The target is an Immunity protein 63 domain-containing protein from the Rhizobium/Agrobacterium group, possibly just one domain of it.

Target sequence: MDAIDTLHDYILALWAGAADTPFPPIPRSARGDGTVYVEWRRGSYWLICEERGEEYWRREATDMDDAAFQLMSIVAGEVVRDRELAVREKADRRSTGSDDYSRWNWMYQEIELMSAIKESYGARTRANYAQVLTRSPLSKDEIDAARYPIPSTLI

Starting binder sequence: MTRRERLYRLVELALRQGERKHAGSPRPEEGVIRDLWYYALSYVIFFGFTVEEIESVVDEILRER

The two are predicted to dock like this:
């Protein structure tokens, strides 16, 4: 079993306990559309982003657990944003005309999903969003539209 | 390549990814903008850009469209 199969098995074991959708195969080569792919080089996992033959970034994971965190964050982020978009499209069919958008609704869900995968992943995700929200605070409208409790430290 | 030029390229990539993802949606604009901000704000954490730089670049790119 090669290093990328080992990483995928590690992810599958953690992901299956927390999410109701399967985790996708890990891409091993560029799709050309910016989809992150993984290389094992000189004892390290590398996450690489490439579009139309041009590399935009690459990151060396500090270990397998860090590589797993980064890949699962990408997928978890997509899952929760898609969930929130679906909720809002349903709400938009009401006669209200109001746009009740809040970044907190998908941030909260991502923190909860990552916590369910592994407590340290949830803590890391929460710290990352706290850093973002310190510099780009939730607006009054976002606070009012939040469907989940907002910690007082983030207001 | 300057720091701002790198950020600009990253934000444009995020915009194109969102446009490809949401191309089949009845109203793709909301999904595209939300994904754009998700990725752009992650650059604070992964690349050390400031929120101010990110907002400046995102605003410039969206204004030019």
């Amino acid at each position: 079993m090669d290093a990328i199969d080992t990483l995928h098995d590690y992810i599958l074991a953690l992901w299956a306990g927390a999410a109701d959708t399967p985790f996708p195969p890990i891409p091993r080569s560029a799709r050309g559309d910016g989809t992150v792919y993984v290389e094992w080089r000189r004892g390290s996992y590398w996450l690489i982003c490439e579009e139309r033959g041009e590399e935009y970034w690459r990151r060396e994971a500090t270990d397998m657990d860090d590589a797993a965190f980064q890949l699962m964050s990408i997928v978890a982020g997509e899952v929760v944003r898609d969930r929130e978009l679906a909720v809002r499209e349903k709400a938009d069919r009401r006669s209200t005309g109001s746009d009740d958008y809040s970044r907190w609704n998908w941030m909260y869900q991502e923190i909860e999903l990552m916590s369910a995968i592994k407590e340290s992943y949830g803590a890391r995700t929460r710290a990352n969003y706290a850093q973002v929200l310190t510099r780009s605070p939730l607006s009054k409208d976002e606070i009012d539209a939040a469907r989940y409790p907002i910690p007082s430290t983030l207001i | 390549m300057t720091r701002r030029e790198r950020l600009y390229r990253l934000v444009e990539l995020a915009l194109r990814q969102g446009e490809r993802k949401h191309a089949g949606s009845p109203r793709p604009e909301e999904g595209v903008i939300r994904d754009l901000w998700y990725y752009a704000l992650s650059y604070v954490i992964f690349f050390g850009f400031t929120v101010e730089e990110i907002e400046s670049v995102v605003d410039e790119i969206l204004r030019e469209r």

All structures and outcomes here are computed rather than measured, so real binding may differ.

## Design 1: positions 17 and 18

What do Q17R and G18A, in the binder's first helix, do to the starting design?

Result: The pair is predicted to be harmful. Q17 hydrogen-bonds to the backbone of target G34, whereas arginine only rests against that residue. Position 18 makes no lasting contact either way, and the second helix loses some packing on target G77, L85 and R88. The starting design remains the running best.

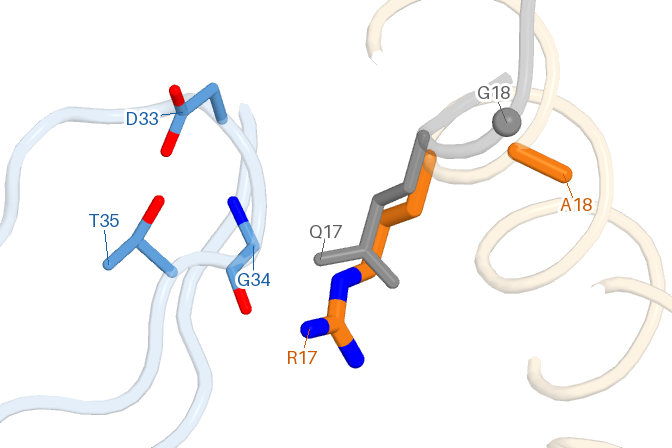
Q17R and G18A near target D33, G34 and T35, with old side chains gray, new ones orange and target residues blue. Each close-up shows one of several predicted models, with close polar atoms joined by dashes; the text goes by what most predictions agree on, which may be fewer bonds.

## Design 2: positions 46 and 55

How does the binder respond to F46G in its second helix and E55R in its third?

Result: These changes are predicted to be harmless, with no clear gain, and are not kept. F46 lies against target R59 and hydrogen-bonds to it through the backbone; glycine does neither. Position 55 stops grazing target S136. The binder shifts, and new contacts with target L85 and E89 may offset the losses.

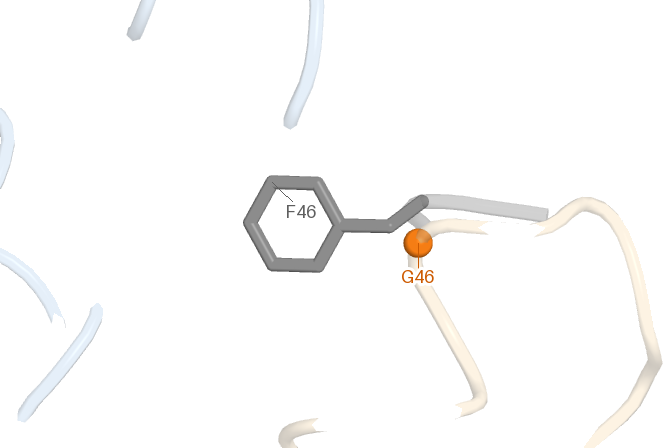
F46G, with the old binder laid onto the new pose and no target residue close enough to draw.

## Design 3: positions 13 and 47

What follows from L13I in the first helix and F47K in the second?

Result: The design is far inferior by the score, and no reliable complex emerges. In the running best, L13 sits against target E51 and Y56, and F47 against W57, all on the target's strands. Isoleucine branches closer to the backbone, and lysine replaces a ring with a charge; either could spoil that fit.

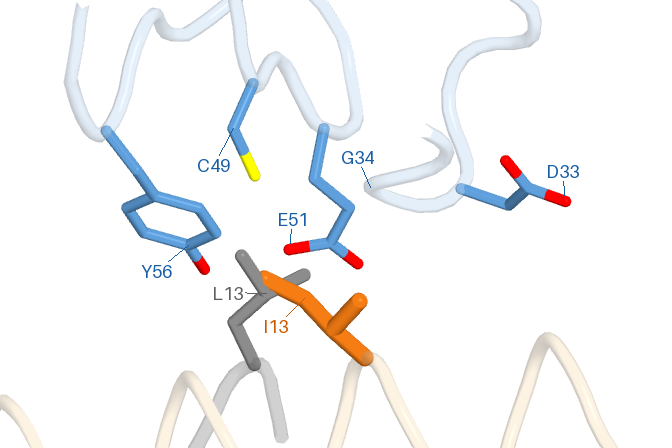
L13I beside target D33, G34, C49, E51 and Y56.

## Design 4: positions 20 and 55

What happens with R20G in the first helix and E55N in the third?

Result: Binding is predicted to be severely impaired, and the binder's placement becomes uncertain. R20 reaches the backbone of target D33 with a hydrogen bond and forms a salt bridge with target E51. Glycine can supply neither and tends to destabilize helices. Since binder E55 only brushes the target, R20G is the likelier cause.

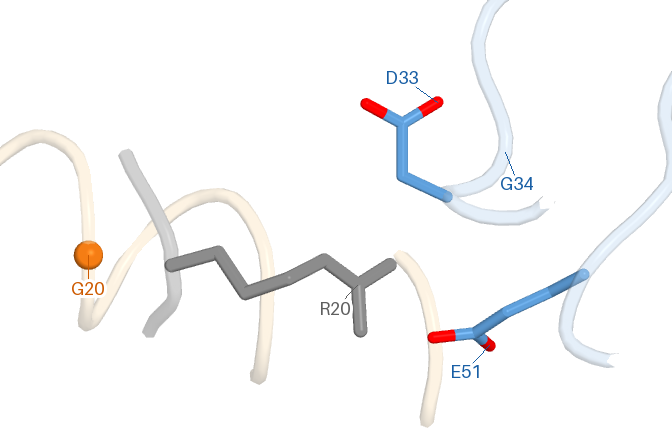
R20G with target D33, G34 and E51.

## Design 5: positions 20 and 45

How do the tyrosines of R20Y and I45Y fare?

Result: Together they are predicted to be very harmful, leaving no dependable pose. Tyrosine cannot reproduce R20's salt bridge. In the second helix, I45 nestles against target N128, Q131 and V132, where a large ring may not fit. Either change could be responsible.

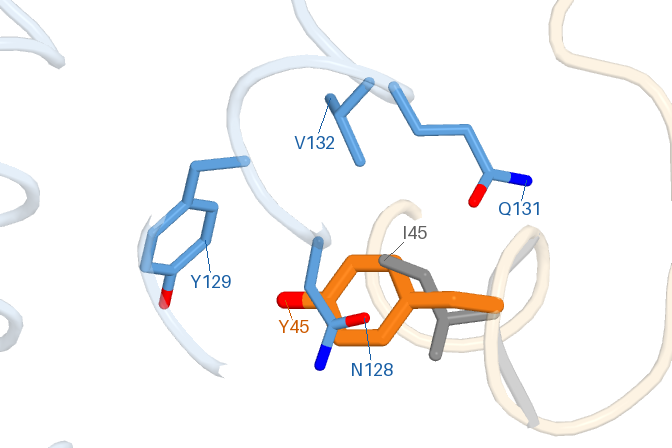
I45Y laid onto the earlier design's pose, by target N128, Y129, Q131 and V132.

## Design 6: positions 6 and 10

What is the effect of R6W and L10I in the first helix?

Result: By the score, this design is much inferior. Both original residues skim target Y56 and W57. W6 still only skims Y56, while I10 packs against it and binder Y43 gains contact with W57. Binder R16 and R34 lose packing on target E51 and R88, respectively, but these mixed shifts do not explain so large a drop.

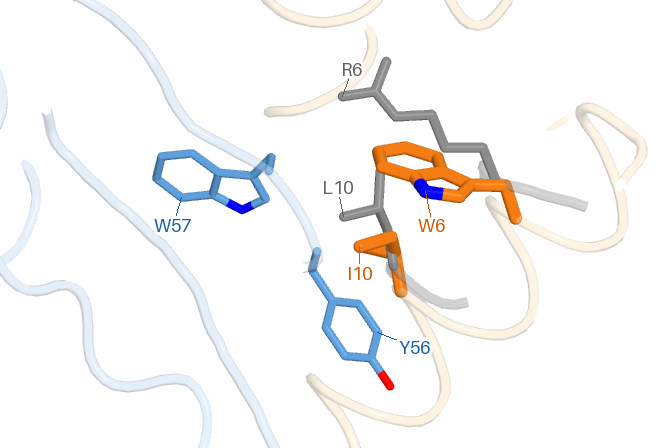
L10I and R6W next to target Y56 and W57.

## Design 7: positions 17 and 31

What comes of Q17I in the first helix and G31Y in the second?

Result: The pair is predicted to improve binding. Isoleucine gives up the hydrogen bond to target G34 and only grazes that loop. G31 scarcely reaches target L85, but tyrosine lies against it, as binder E30 ceases to. Covering this hydrophobic side chain plausibly helps, as may replacing a glycine within a helix, though neither change is tested alone. Both enter the running best.

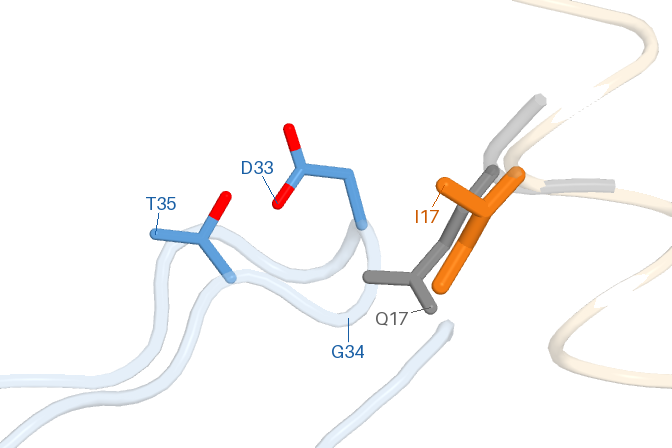
Q17I near target D33, G34 and T35.

## Design 8: positions 25 and 27

What do S25K and R27W do in the loop between the binder's first two helices?

Result: The design is inferior by the score. K25 adds a salt bridge with target D82, which serine does not contact. W27 spreads over target D82, L85 and E89, removing the like-charge approach of R27 to target R88. However, binder E30 loses its salt bridge with R88, and Y38 and L41 lose packing on target G77 and V132. The loop's gains may come at the second helix's expense.

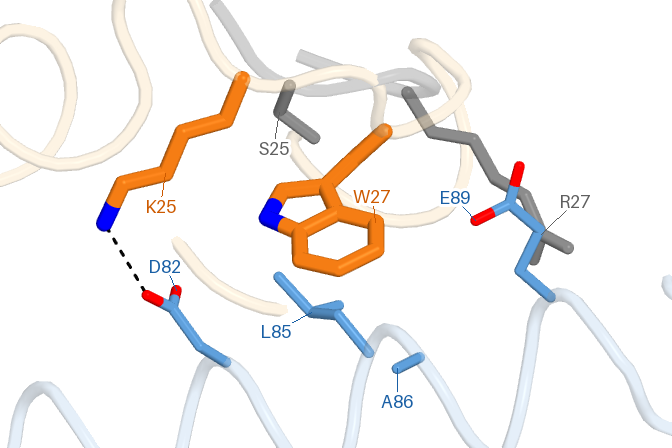
R27W and S25K, with the old binder laid onto the new pose, by target D82, L85, A86 and E89.

## Design 9: positions 34 and 38

How do R34N and Y38F, both in the second helix, compare with the running best?

Result: They are predicted to impair binding greatly. R34 sits near the like-charged target R88, but also forms a salt bridge with D99 and packs against Y101. Asparagine retains only the packing. F38 keeps the tyrosine's contacts with target G77, R81 and W106, yet lacks its hydroxyl. The missing salt bridge, the missing hydroxyl or both may matter.

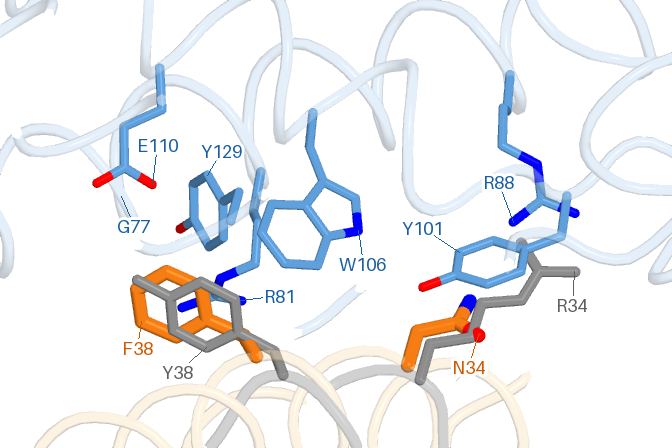
Y38F and R34N among target G77, R81, R88, Y101, W106, E110 and Y129.

## Design 10: positions 16 and 38

What happens when R16K in the first helix accompanies Y38Q?

Result: The changes are predicted to be highly harmful, and no trustworthy pose is found. R16 forms a salt bridge with target E51 and a hydrogen bond with Y56. Lysine keeps the charge but has less reach and fewer hydrogen-bond donors. Glutamine removes the ring that binder Y38 sets against target R81 and W106. Either loss could be decisive.

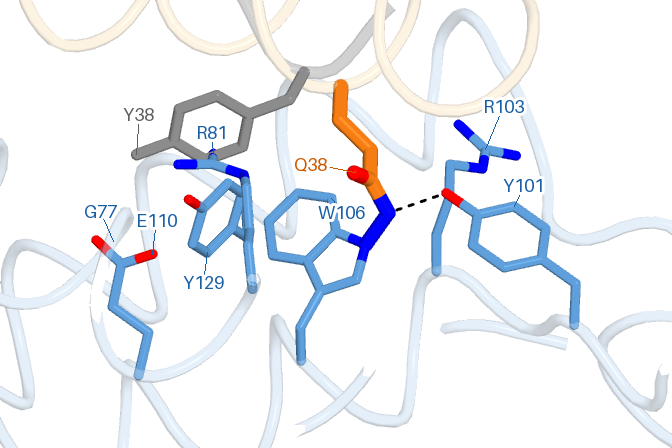
Y38Q amid target G77, R81, Y101, R103, W106, E110 and Y129.

## Design 11: positions 17 and 38

What does Y38F do in combination with I17R?

Result: This design scores as far inferior. R17 makes more contact than isoleucine, resting on target G34 and pairing with E78. F38 stays against target R81 and W106 but leaves G77, and binder L41 loses target V132. Every replacement of Y38 accompanies a large drop, suggesting that both ring and hydroxyl matter, although another change is always present.

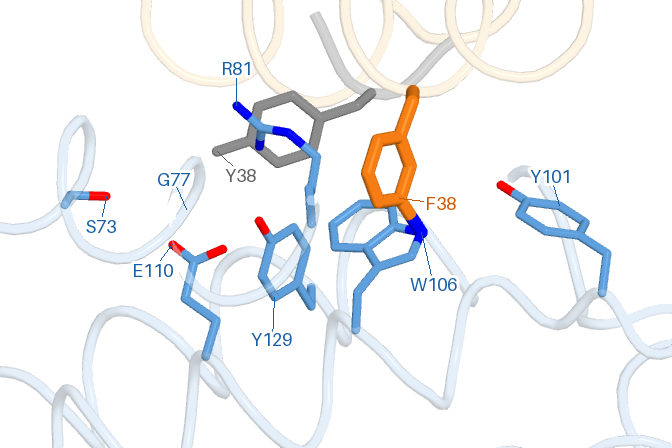
Y38F with target S73, G77, R81, Y101, W106, E110 and Y129.

## Design 12: positions 44 and 52

What follows from shortening side chains with V44A in the second helix and E52D in the third?

Result: A large impairment of binding is predicted. In the running best, V44 touches target V132, and E52 forms a salt bridge with target R135. Neither replacement holds a lasting contact. Both keep the original chemical character, so the likely problem is reach.

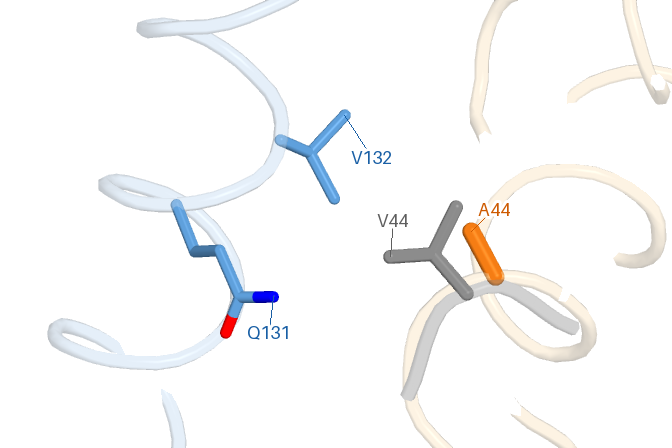
V44A beside target Q131 and V132.

## Design 13: positions 17 and 34

How does the binder fare with I17Q, which restores the starting residue, and R34H?

Result: The combination is predicted to be very harmful. Q17 recovers its hydrogen bond to the backbone of target G34. H34 still meets target Y101 but, like asparagine, drops the salt bridge with D99 and forms no other. Removing the repulsion from target R88 with a largely neutral residue appears insufficient.

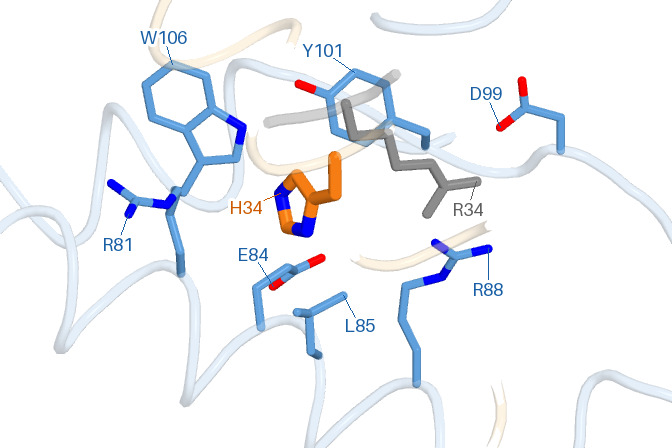
R34H among target R81, E84, L85, R88, D99, Y101 and W106.

## Design 14: positions 21 and 34

What is the effect of K21R in the first helix together with R34E?

Result: The design is superior by the score. R21 behaves like the lysine, pairing with target D82 while lying near R81. E34 gives up target D99 but turns the repulsion from R88 into a salt bridge, and keeps Y101. In the binder's loop, P26 and R27 also gain contact with target E89. Unlike asparagine and histidine, glutamate replaces the lost ion pair, which probably helps, though K21R may contribute. Both changes join the running best.

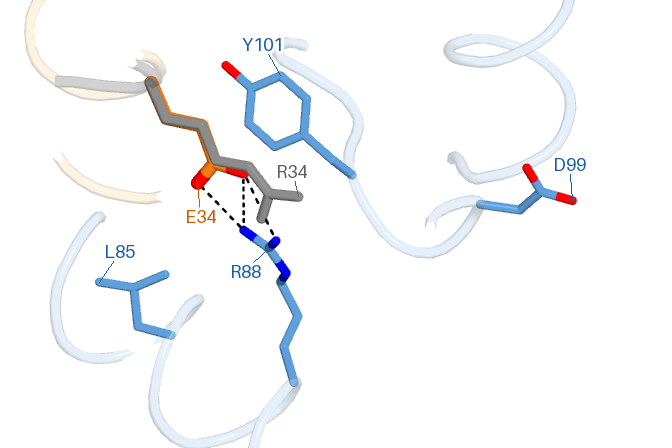
R34E with target L85, R88, D99 and Y101.

## Design 15: positions 21 and 27

What comes of R21Y in the first helix and R27A in the loop?

Result: Predicted binding is badly impaired. Y21 lies against target E78 and R81 but cannot form the salt bridge with D82. A27 loses the bridge to target E89 and hardly reaches the surface. The binder shifts, and its R20 and E30 lose their bridges to target E51 and R88. New packing by binder Y31 apparently cannot compensate.

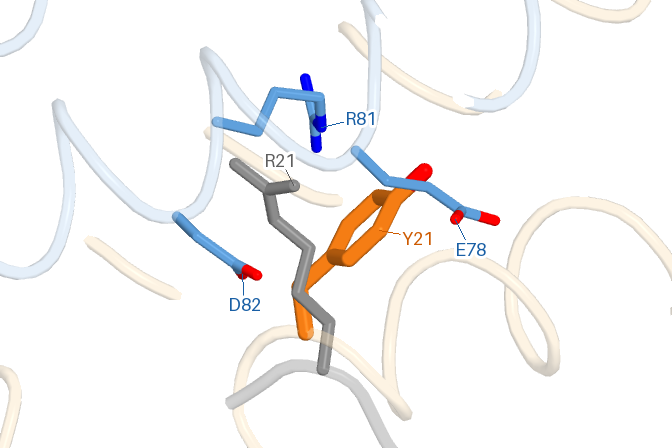
R21Y, with the old binder laid onto the new pose, near target E78, R81 and D82.

## Design 16: positions 27 and 52

What do R27D in the loop and E52H in the third helix do?

Result: They are predicted to be strongly harmful, and the complex cannot be placed with confidence. Aspartate might suit target R88, but would oppose E89, with which R27 pairs. Binder E52 only brushes target R135 in the running best, though histidine removes a complementary charge there. The charge reversal is a plausible but unproven cause.

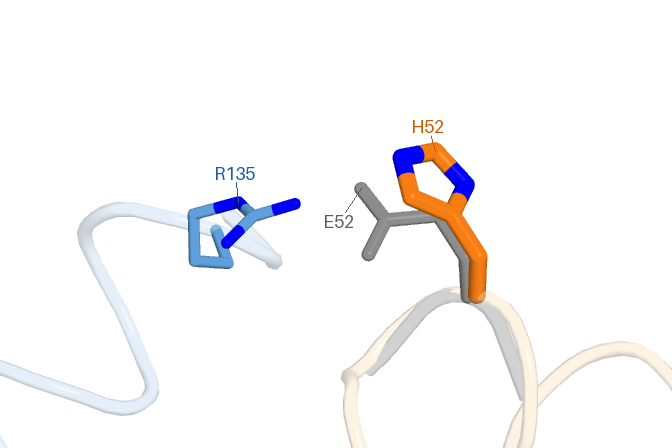
E52H laid onto the earlier design's pose, beside target R135.

## What the predictions favor

The best design overall is design 14, carrying Q17I, K21R, G31Y and R34E. It is far superior to the start by the score, and its interface is predicted with confidence.

Final binder sequence: MTRRERLYRLVELALRIGERRHAGSPRPEEYVIEDLWYYALSYVIFFGFTVEEIESVVDEILRER

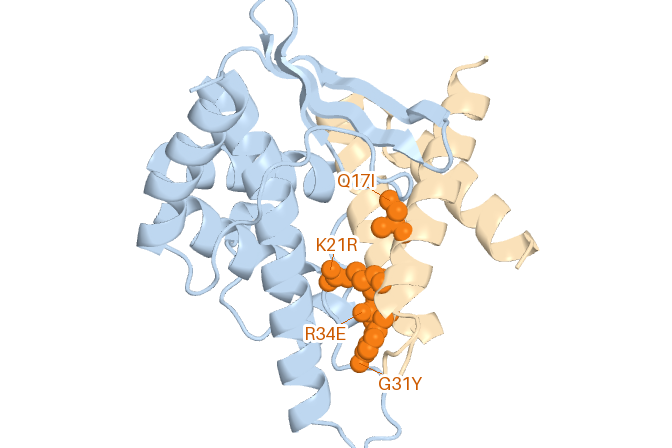
The whole final complex, with the target pale blue, the binder pale orange and side chains that differ from the start as orange spheres.

Along the target's strands and neighboring loop, the predictions favor long basic side chains at binder positions 16 and 20, facing target E51 and D33. Binder L13 and F47 supply hydrophobic packing against target Y56 and W57.

Along the target's helices, they favor matched charges: arginines at binder 21 and 27 for target D82 and E89, and acidic residues at 30 and 34 for R88 and at 35 for R81. They also favor tyrosine at 31 over target L85, tyrosine at 38 against R81 and W106, and aliphatic side chains at 41, 44 and 45 near V132.

Because changes come in pairs, these preferences are inferences. The predictions argue against removing a salt bridge without replacing it, shortening side chains that only just reach, altering Y38, or adding loop contacts that unsettle the second helix.